Interviewer: What kind of surface does this binder cover?

Designer: A helical face of a prefoldin subunit from Theileria, in a sequence that may be only one domain of the protein. Prefoldin is a chaperone that passes unfolded proteins on to a chaperonin. The covered face is rich in lysine, with a few acidic residues, small polar side chains and some exposed leucine. The structures and the outcomes we discuss are all computed: a design ranks above another because its interface is predicted to score better, not because anyone has measured its affinity.

Interviewer: Here are the sequences, with residues numbered sequentially along each chain.

Target: MEDLINEINSLREKHREQTIVHSQLLTQQNESTAALNEIKLVEDDTKIFKATGPILTSQTKEDAVSTISKRLEYINTEIETVDKSITTLQSKIEEKCKKLEALKAKNTPTVPAST

Starting antibody Fv, VH and VL: VH: EVQLVQSGAEVKKPGASVKVSCKASGYTYTDSIMYWVRQAPGQGLEWIGEIDMYLREINFNEKFKSRATLTVDTSTSTAYLELSSLRSEDTAVYYCARGPGEMYWGQGTLVTVSS VL: DIQMTQSPSSLSASVGDRVTITCKASQNVEKFLAWFQQKPGKAPKGLIRSISKLQSGVPSRFSGSGSGTDFTLTISSLQPEDFATYYCQQSFGSSSTFGQGTKVEIK

Here is the predicted structure of the unmutated complex.
């Protein structure tokens, strides 16, 4: 019983950690999506500047779109991985909680009807 | 590019054990799952189990749970499947695969179990 | 265990044909449904993940659709290199299951 409780608590901690990572990735996704949408509104031959340390460097609209799109692809792939991890952890926690409740029922004394 | 290189073919007698290795390269992080799948001659794909490299969680097909062991050596980026108490019906090509996200497969390892 | 049933088990088709393969899950697998292609003597190759998301380098003639328990792989115009065996896979929760496969042969 104690070992099962420890396993459940470890899985819940991992689930909480993955939920935090998921929220962080969603924030990054929103930021990159917003940046991409802003750049797409710019005319094709407009120069776009990015900060490289203390220096501003120029890039084409095409290069900027490519850079942000690759970042979004990476973020989306990480979200898929975290989604799988969360679902797996949820299933394992549910299974182990059912086992724990069954063990508690076996170890709980039967209480007679009270007056 | 992600590559998965598996150990060479094995010939085993019934009752023996086999350990198949899968070395990953070209993937420098992150949360990922190493799947182990086998395919008997002329048959479909059969999931053996999986290990989440980040969470250190292992899931098995119930069919293999008593005989299979999944381990990882992070210093060499190598995963291992060990299958014990081999039978003739364990003759198959054993694959490692990495996902979720983009799925990459090893070349396969033929394990032949014969008396 | 979640069972995955593919249909048909095999089919014969000509180059240029539209091919449809179905996969049914015994339970809701949400978006955790993938499709693979395997040619004789080769490792499987990922085609589609998350029901409909094409893997890198996979031609746009491949598409996936469906939801919950019913899923479809479609090849809009079959090419000579598409003659292979196709598998669906669910990876919902803490288990994974492949369909039994669908062999696509030259008519």
């Amino acid at each position: 019983m104690e070992d099962l409780i420890n396993e459940i608590n470890s899985l819940r901690e991992k689930h909480r950690e993955q939920t935090i990572v998921h929220s962080q990735l969603l924030t990054q996704q929103n930021e990159s999506t917003a940046a991409l949408n802003e750049i797409k509104l710019v005319e094709d031959d407009t120069k776009i500047f990015k900060a490289t340390g203390p220096i501003l460097t120029s890039q084409t609209k095409e290069d900027a779109v490519s850079t942000i799109s690759k970042r979004l692809e990476y973020i989306n792939t990480e979200i898929e991985t975290v989604d799988k991890s969360i679902t797996t952890l949820q299933s394992k926690i549910e299974e182990k909680c059912k086992k724990l409740e069954a063990l508690k029922a076996k170890n709980t004394p039967t209480v007679p009807a009270s007056t | 590019e992600v590559q998965l290189v598996q150990s060479g073919a094995e010939v085993k007698k019934p009752g023996a054990s086999v350990k198949v290795s899968c070395k990953a390269s070209g993937y420098t992080y992150t949360d990922s799952i190493m799947y182990w799948v086998r395919q008997a001659p002329g048959q479909g794909l059969e999931w053996i189990g999986e290990i989440d490299m980040y969470l250190r969680e292992i899931n098995f097909n119930e069919k293999f749970k008593s005989r299979a062991t999944l381990t990882v050596d992070t210093s060499t980026s190598t995963a291992y499947l060990e299958l014990s108490s081999l039978r003739s019906e364990d003759t198959a090509v054993y694959y490692c695969a990495r996902g979720p996200g983009e799925m990459y497969w090893g070349q396969g390892t033929l394990v032949t179990v014969s008396s | 265990d979640i069972q995955m049933t593919q249909s048909p088990s095999s089919l014969s088709a000509s180059v240029g044909d539209r091919v449809t393969i179905t996969c049914k899950a015994s339970q809701n697998v949400e978006k955790f449904l993938a499709w693979f292609q395997q040619k004789p003597g080769k490792a499987p190759k990922g085609l589609i993940r998350s029901i409909s998301k094409l893997q890198s380098g996979v031609p746009s003639r491949f598409s996936g659709s469906g939801s919950g328990t019913d899923f479809t792989l479609t090849i809009s115009s079959l090419q000579p290199e598409d003659f292979a065996t196709y598998y669906c896979q669910q990876s919902f929760g803490s288990s994974s299951t492949f369909g039994q496969g669908t062999k696509v042969e030259i008519k």

Interviewer: How does the starting design sit on that face?

Designer: Largely through matched charges. VH Glu50 pairs with target Lys84, and VH Glu57 with target Lys14 and Lys92. On the other chain, VL Lys31 pairs with target Asp83, while VL Arg49 and Lys53 both reach target Glu80. VH Leu55 adds a greasy contact with target Gln18, Ser85 and Leu89. This is the first reference.

Interviewer: The first step is VH Y54R, in CDR-H2. A large aromatic ring gives way to a long, positively charged chain. What happens?

Designer: The mutation is predicted to bind better, so it becomes the reference. The modelled contacts don't explain why: Tyr54 only grazes target Gln18, and so does Arg54. Elsewhere, VH Tyr29 loses its packing on target Tyr74. The new positive charge may suit the acidic residues in this area, but that is an inference.

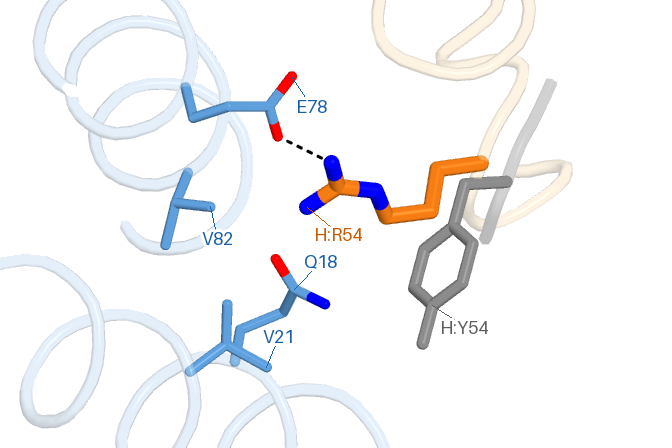
VH Y54R, with the old side chain in gray, the new one in orange and target Gln18, Val21, Glu78 and Val82 in blue. Each close-up shows one of several predicted models, with close polar atoms joined by dashes; the description keeps to bonds found in a majority of the models.

Interviewer: Next is VL R49Q, at a framework position beside CDR-L2. It swaps a charged side chain for a neutral, polar one.

Designer: It is predicted to be tolerated, and the reference stays as it is. Arg49 holds a salt bridge with target Glu80, whereas Gln49 has no steady contact with the target. VL Ser50 gains a hydrogen bond to the same glutamate, which may offset part of the loss.

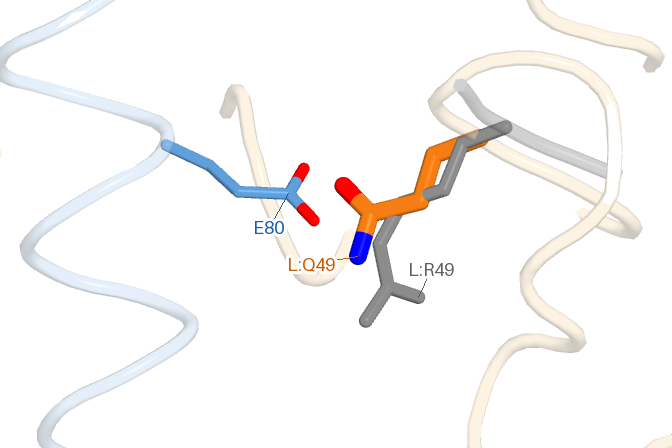
VL R49Q beside target Glu80.

Interviewer: Back to VH position 54, now with R54H. Histidine is shorter than arginine, and usually neutral.

Designer: By the score, this one is inferior to the reference, so Arg54 remains. On contacts alone you would expect the opposite, because His54 hydrogen-bonds to target Gln18 and packs on Gln18 and Thr81, where Arg54 merely grazes Gln18. Losing a full positive charge may matter more than those gains.

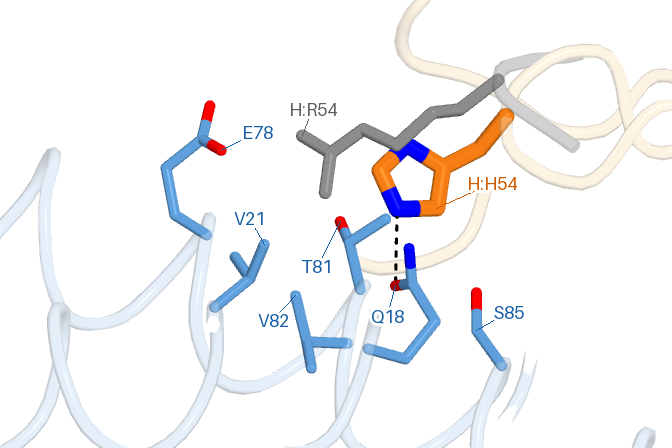
VH R54H, with target Gln18, Val21, Glu78, Thr81, Val82 and Ser85.

Interviewer: VL F92Y, in CDR-L3, keeps the aromatic ring and adds a hydroxyl group. Does it change anything?

Designer: Very little: the swap is predicted to be tolerated, and the reference is unchanged. Phe92 packs on target Thr87, and Tyr92 does the same. The ring probably provides the contact in both cases, with the hydroxyl adding nothing visible.

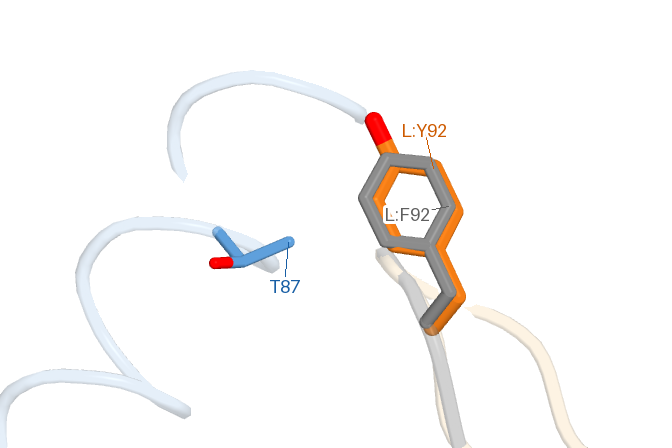
VL F92Y against target Thr87.

Interviewer: And VH I33T, in CDR-H1, which trades a greasy side chain for a smaller, more polar one?

Designer: No real change by the score, so Ile33 stays in the reference. Both side chains only brush target Lys84. With so little contact at stake, the loss of greasy surface plausibly costs little.

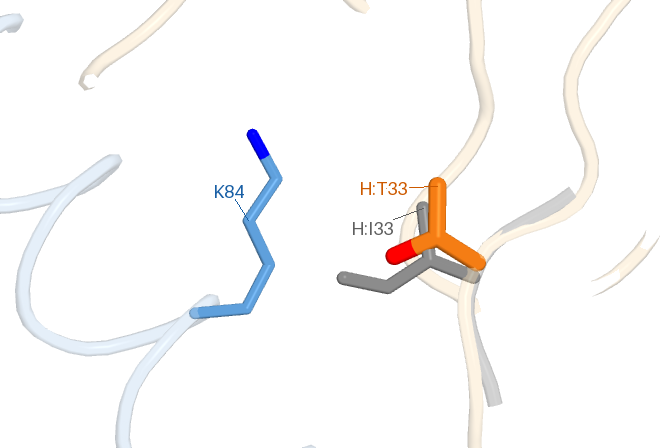
VH I33T near target Lys84.

Interviewer: Another mutation at VH position 54: R54T, which is short, polar and uncharged.

Designer: It is predicted to bind worse, and Arg54 is kept. The binder also settles into a different pose. There, Thr54 packs on target Leu11, Lys14 and Leu89 and hydrogen-bonds to Lys92, so this position has more contacts than before, yet the design ranks lower. As with histidine, the missing positive charge is one possible reason, though the shifted pose makes it hard to isolate.

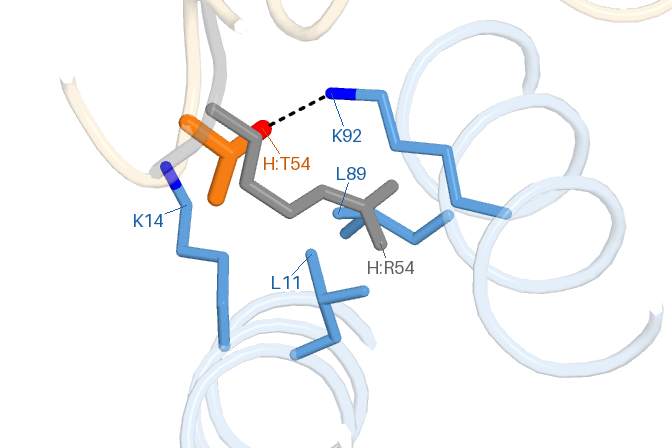
VH R54T, the old binder laid onto the new pose, with target Leu11, Lys14, Leu89 and Lys92.

Interviewer: The neighboring residue is next. VH L55W, also in CDR-H2, puts a much bulkier aromatic side chain in place of leucine.

Designer: That is inferior by the score, so the reference keeps Leu55. Leu55 makes a backbone hydrogen bond to target Lys14 and packs on Gln18, Ser85 and Leu89. Trp55 packs on Lys14 and Gln18 but loses the backbone bond and the contacts with Ser85 and Leu89. Tryptophan is probably too large for the space leucine fills.

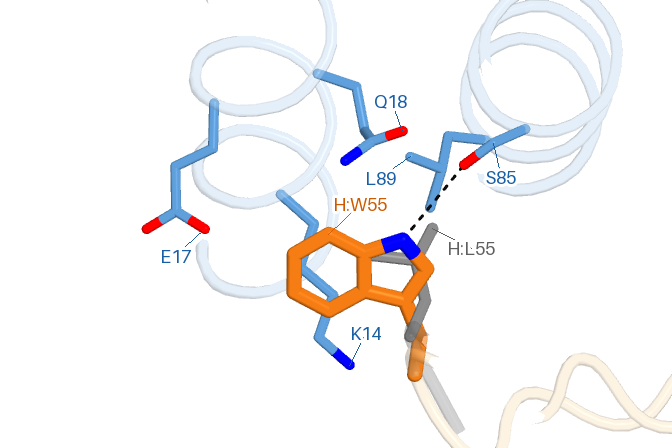
VH L55W, with target Lys14, Glu17, Gln18, Ser85 and Leu89.

Interviewer: VH D31P, in CDR-H1, removes a negative charge and brings in a rigid residue.

Designer: The score barely registers it, and the reference stands. Neither Asp31 nor Pro31 has a steady contact with the target. VH Tyr29 regains its packing on target Tyr74, with no clear benefit. A side chain this detached from the target likely has little to lose.

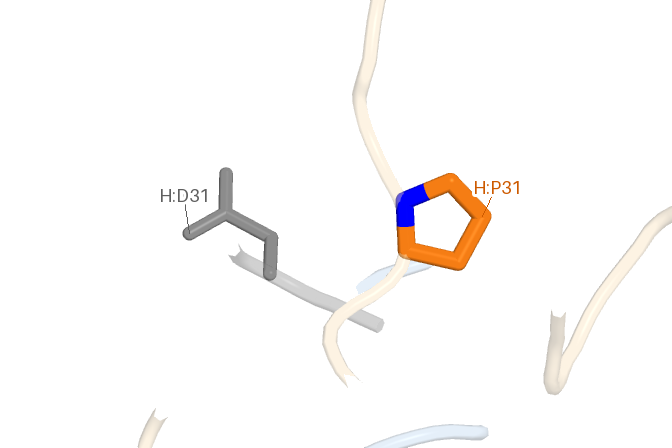
VH D31P, the old binder laid onto the new pose, with no target residue close enough to draw.

Interviewer: VH E57K, in CDR-H2, reverses a charge outright.

Designer: It is predicted to be severely damaging, and Glu57 stays. In the reference, Glu57 forms salt bridges with target Lys14 and Lys92 and packs on Leu11. With Lys57, the model gives no pose that can be trusted, so there are no new contacts to read. The likely reason is repulsion, since a positive side chain would face two lysines.

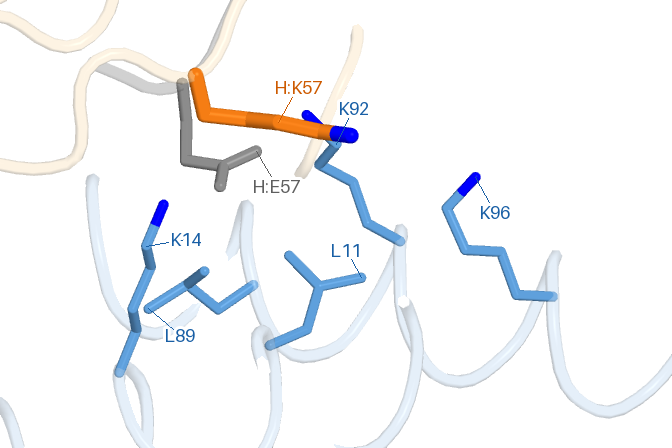
VH E57K, laid onto the earlier design's pose, with target Leu11, Lys14, Leu89, Lys92 and Lys96.

Interviewer: VL S94G, in CDR-L3, strips a small polar side chain down to hydrogen.

Designer: Predicted to be tolerated, with no change of reference. Ser94 packs on target Lys92 and hydrogen-bonds to Glu95. Gly94 instead makes a backbone hydrogen bond to Thr88, while neighboring VL Gly93 loses its backbone bonds to Lys84 and Thr88. Those losses look larger than the gain, so the contacts don't fully explain the even result.

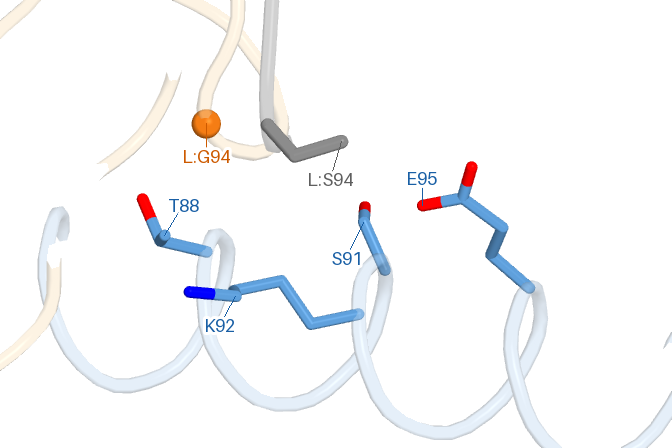
VL S94G, with target Thr88, Ser91, Lys92 and Glu95.

Interviewer: VH I33V returns to CDR-H1, this time with a greasy side chain that is only slightly smaller.

Designer: The result is level with the reference, which keeps Ile33. Ile33 brushes target Lys84, and Val33 has no steady contact. Threonine was tolerated here too, so the side chain at this position seems to carry little of the predicted binding.

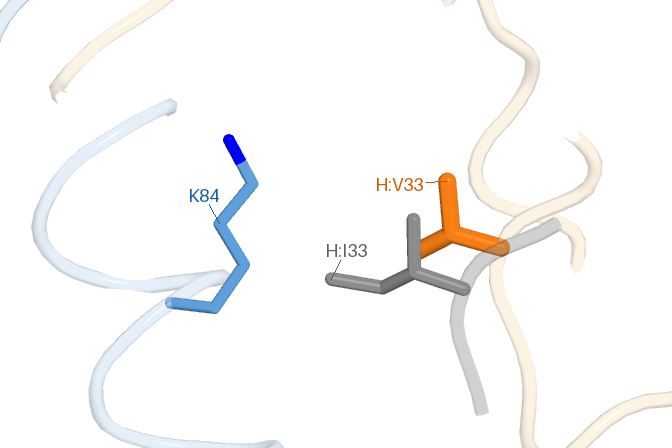
VH I33V near target Lys84.

Interviewer: VH E57Y puts a large, neutral aromatic residue where the glutamate was.

Designer: This is strongly damaging by prediction, and the reference holds. Again, no trustworthy pose emerges. Tyrosine isn't positively charged, so repulsion can't be the whole story at this position. What lysine and tyrosine share is the absence of the negative charge that pairs with target Lys14 and Lys92.

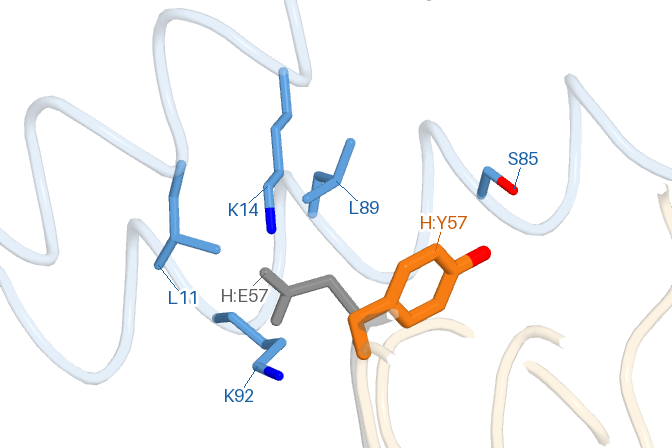
VH E57Y, laid onto the earlier design's pose, with target Leu11, Lys14, Ser85, Leu89 and Lys92.

Interviewer: VH I58V, next door in CDR-H2, is a much gentler trim. How does it fare?

Designer: It is tolerated, according to the score, and Ile58 remains. Ile58 contributes a backbone hydrogen bond to target Lys92, which fades to a glancing contact with Val58. Other residues also hold Lys92, Glu57 among them, which may be why the loss goes unpunished.

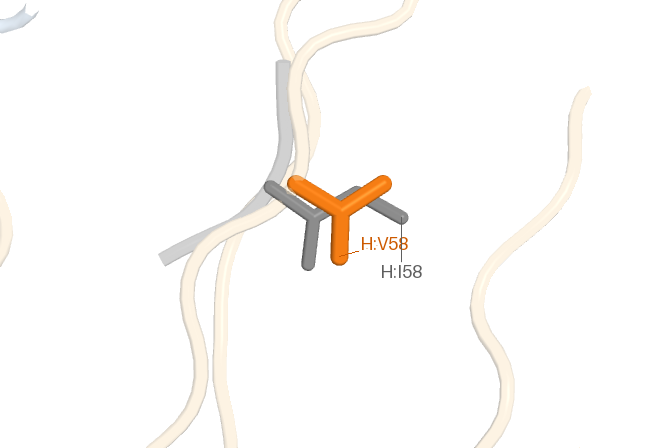
VH I58V, with no target residue close enough to draw.

Interviewer: VH Y35L, at the end of CDR-H1, exchanges an aromatic ring for a smaller greasy side chain.

Designer: Here too the design is predicted to hold its level, without replacing the reference. Tyr35 only skims target Lys84, and Leu35 makes no steady contact. The tyrosine probably wasn't contributing much directly.

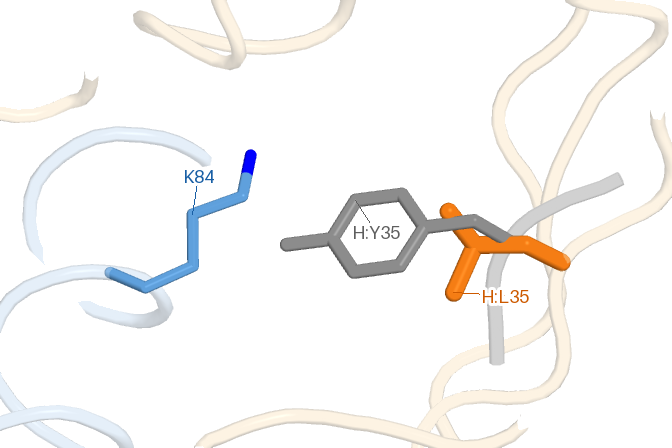
VH Y35L near target Lys84.

Interviewer: VH R54L gives position 54 a greasy side chain with no charge.

Designer: The predicted effect is heavily damaging, so Arg54 stays. The model offers no reliable pose, although Arg54 itself only grazes target Gln18. That slight contact can't account for so large a drop. Still, histidine, threonine and leucine all lack arginine's full positive charge, and all rank below it.

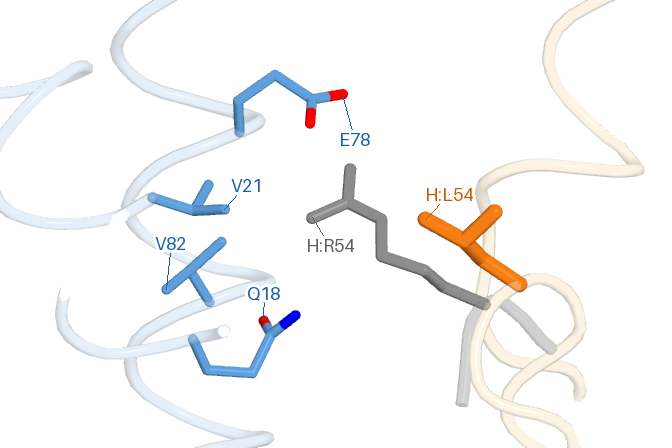
VH R54L, laid onto the earlier design's pose, with target Gln18, Val21, Glu78 and Val82.

Interviewer: VH E57P brings a rigid, uncharged residue to position 57.

Designer: It is far inferior by the score, and Glu57 is retained. Once more there is no dependable pose. Proline can't form the salt bridges to target Lys14 and Lys92, which fits the results with lysine and tyrosine.

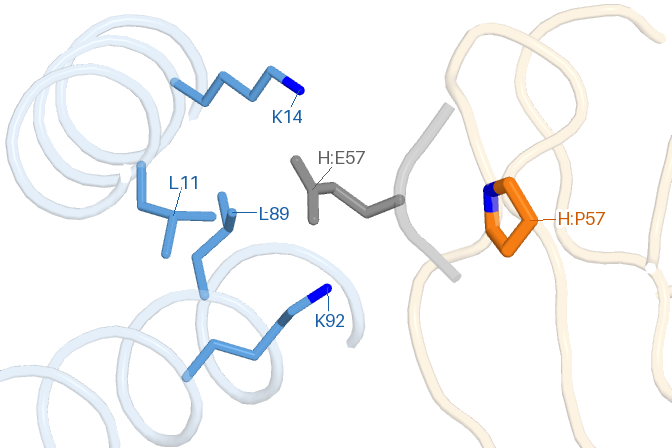
VH E57P, laid onto the earlier design's pose, with target Leu11, Lys14, Leu89 and Lys92.

Interviewer: VH D31N keeps nearly the same shape as aspartate but drops the charge.

Designer: The mutation is predicted to be tolerated, leaving the reference alone. Asp31 has no steady contact, and Asn31 just grazes target Glu78 and Thr81. Proline was tolerated here as well, so neither the charge nor the shape seems to count for much.

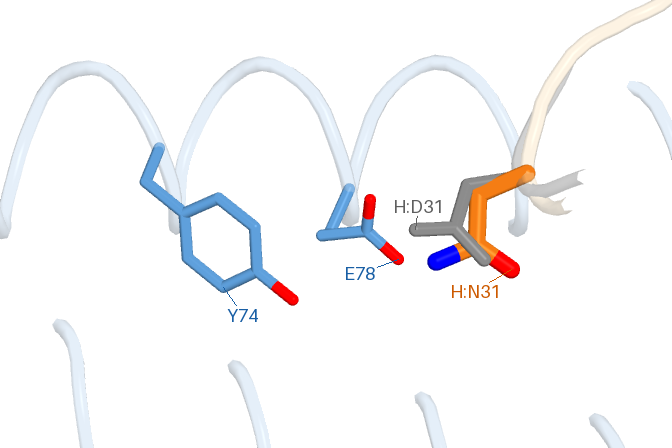
VH D31N, with target Tyr74 and Glu78.

Interviewer: VH L55I revisits position 55 with a side chain of the same size, branched closer to the backbone.

Designer: This one is superior by the score, and it becomes the new reference. Ile55 keeps everything Leu55 had: the backbone hydrogen bond to target Lys14 and the packing on Gln18, Ser85 and Leu89. Around it, VH Glu57 also packs on Lys92 and VL Gly93 gains a backbone bond to Thr87, while VL Phe92 loses its packing on Thr87. The branched shape may simply fit better, but the contacts don't prove it.

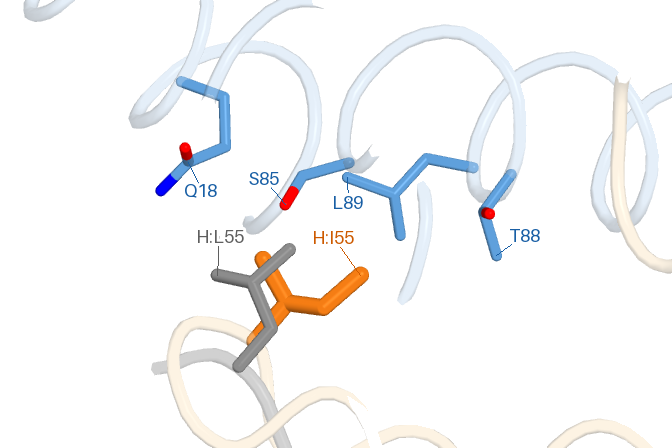
VH L55I, with target Gln18, Ser85, Thr88 and Leu89.

Interviewer: So where does the design end up?

Designer: The overall best carries two mutations, VH Y54R and VH L55I. It is predicted to rank far above the starting design, though confidence in its modelled interface is only moderate. In this final model, Arg54 does more than graze: it hydrogen-bonds to target Gln18 and Ser85 and packs on Thr81.

Final design, VH and VL: VH: EVQLVQSGAEVKKPGASVKVSCKASGYTYTDSIMYWVRQAPGQGLEWIGEIDMRIREINFNEKFKSRATLTVDTSTSTAYLELSSLRSEDTAVYYCARGPGEMYWGQGTLVTVSS VL: DIQMTQSPSSLSASVGDRVTITCKASQNVEKFLAWFQQKPGKAPKGLIRSISKLQSGVPSRFSGSGSGTDFTLTISSLQPEDFATYYCQQSFGSSSTFGQGTKVEIK

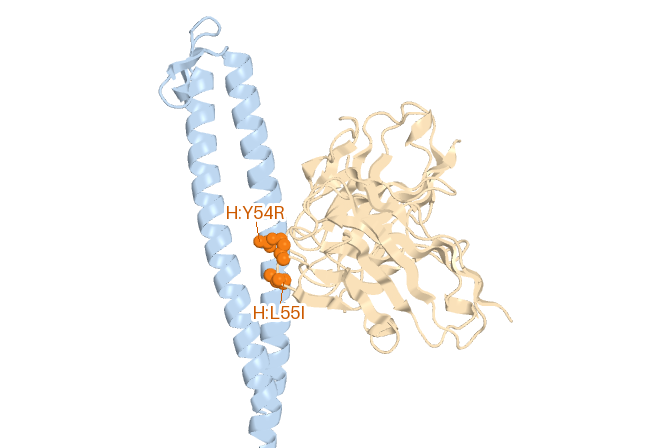
The whole final complex, with the target in pale blue, the binder in pale orange and the side chains that differ from the start as orange spheres.

Interviewer: What does this target want from a binder?

Designer: Above all, the predictions favor a negative charge at VH 57, facing target Lys14 and Lys92. Lysine, tyrosine and proline all fail badly there; aspartate is untried. At VH 54 they favor arginine. Tyrosine, histidine, threonine and leucine all rank lower, leucine by a wide margin, so avoid a greasy residue there. Positive charge is the likely reason, but lysine would be a useful test. At VH 55, they favor a compact, greasy side chain against Gln18, Ser85 and Leu89, with isoleucine ahead of leucine and bulky tryptophan to be avoided.

Elsewhere there is more freedom. VH 31, 33, 35 and 58 and VL 49, 92 and 94 accept the changes tried, each on its own; combining them is untested. VH Glu50 with target Lys84, and VL Lys31 with target Asp83, look like sensible charge pairs to keep, but no mutation tests them. The wider lesson is to match charge where the target is charged, and not to judge a mutation by its number of contacts: at VH 54, histidine and threonine gain contacts and are still predicted to bind worse.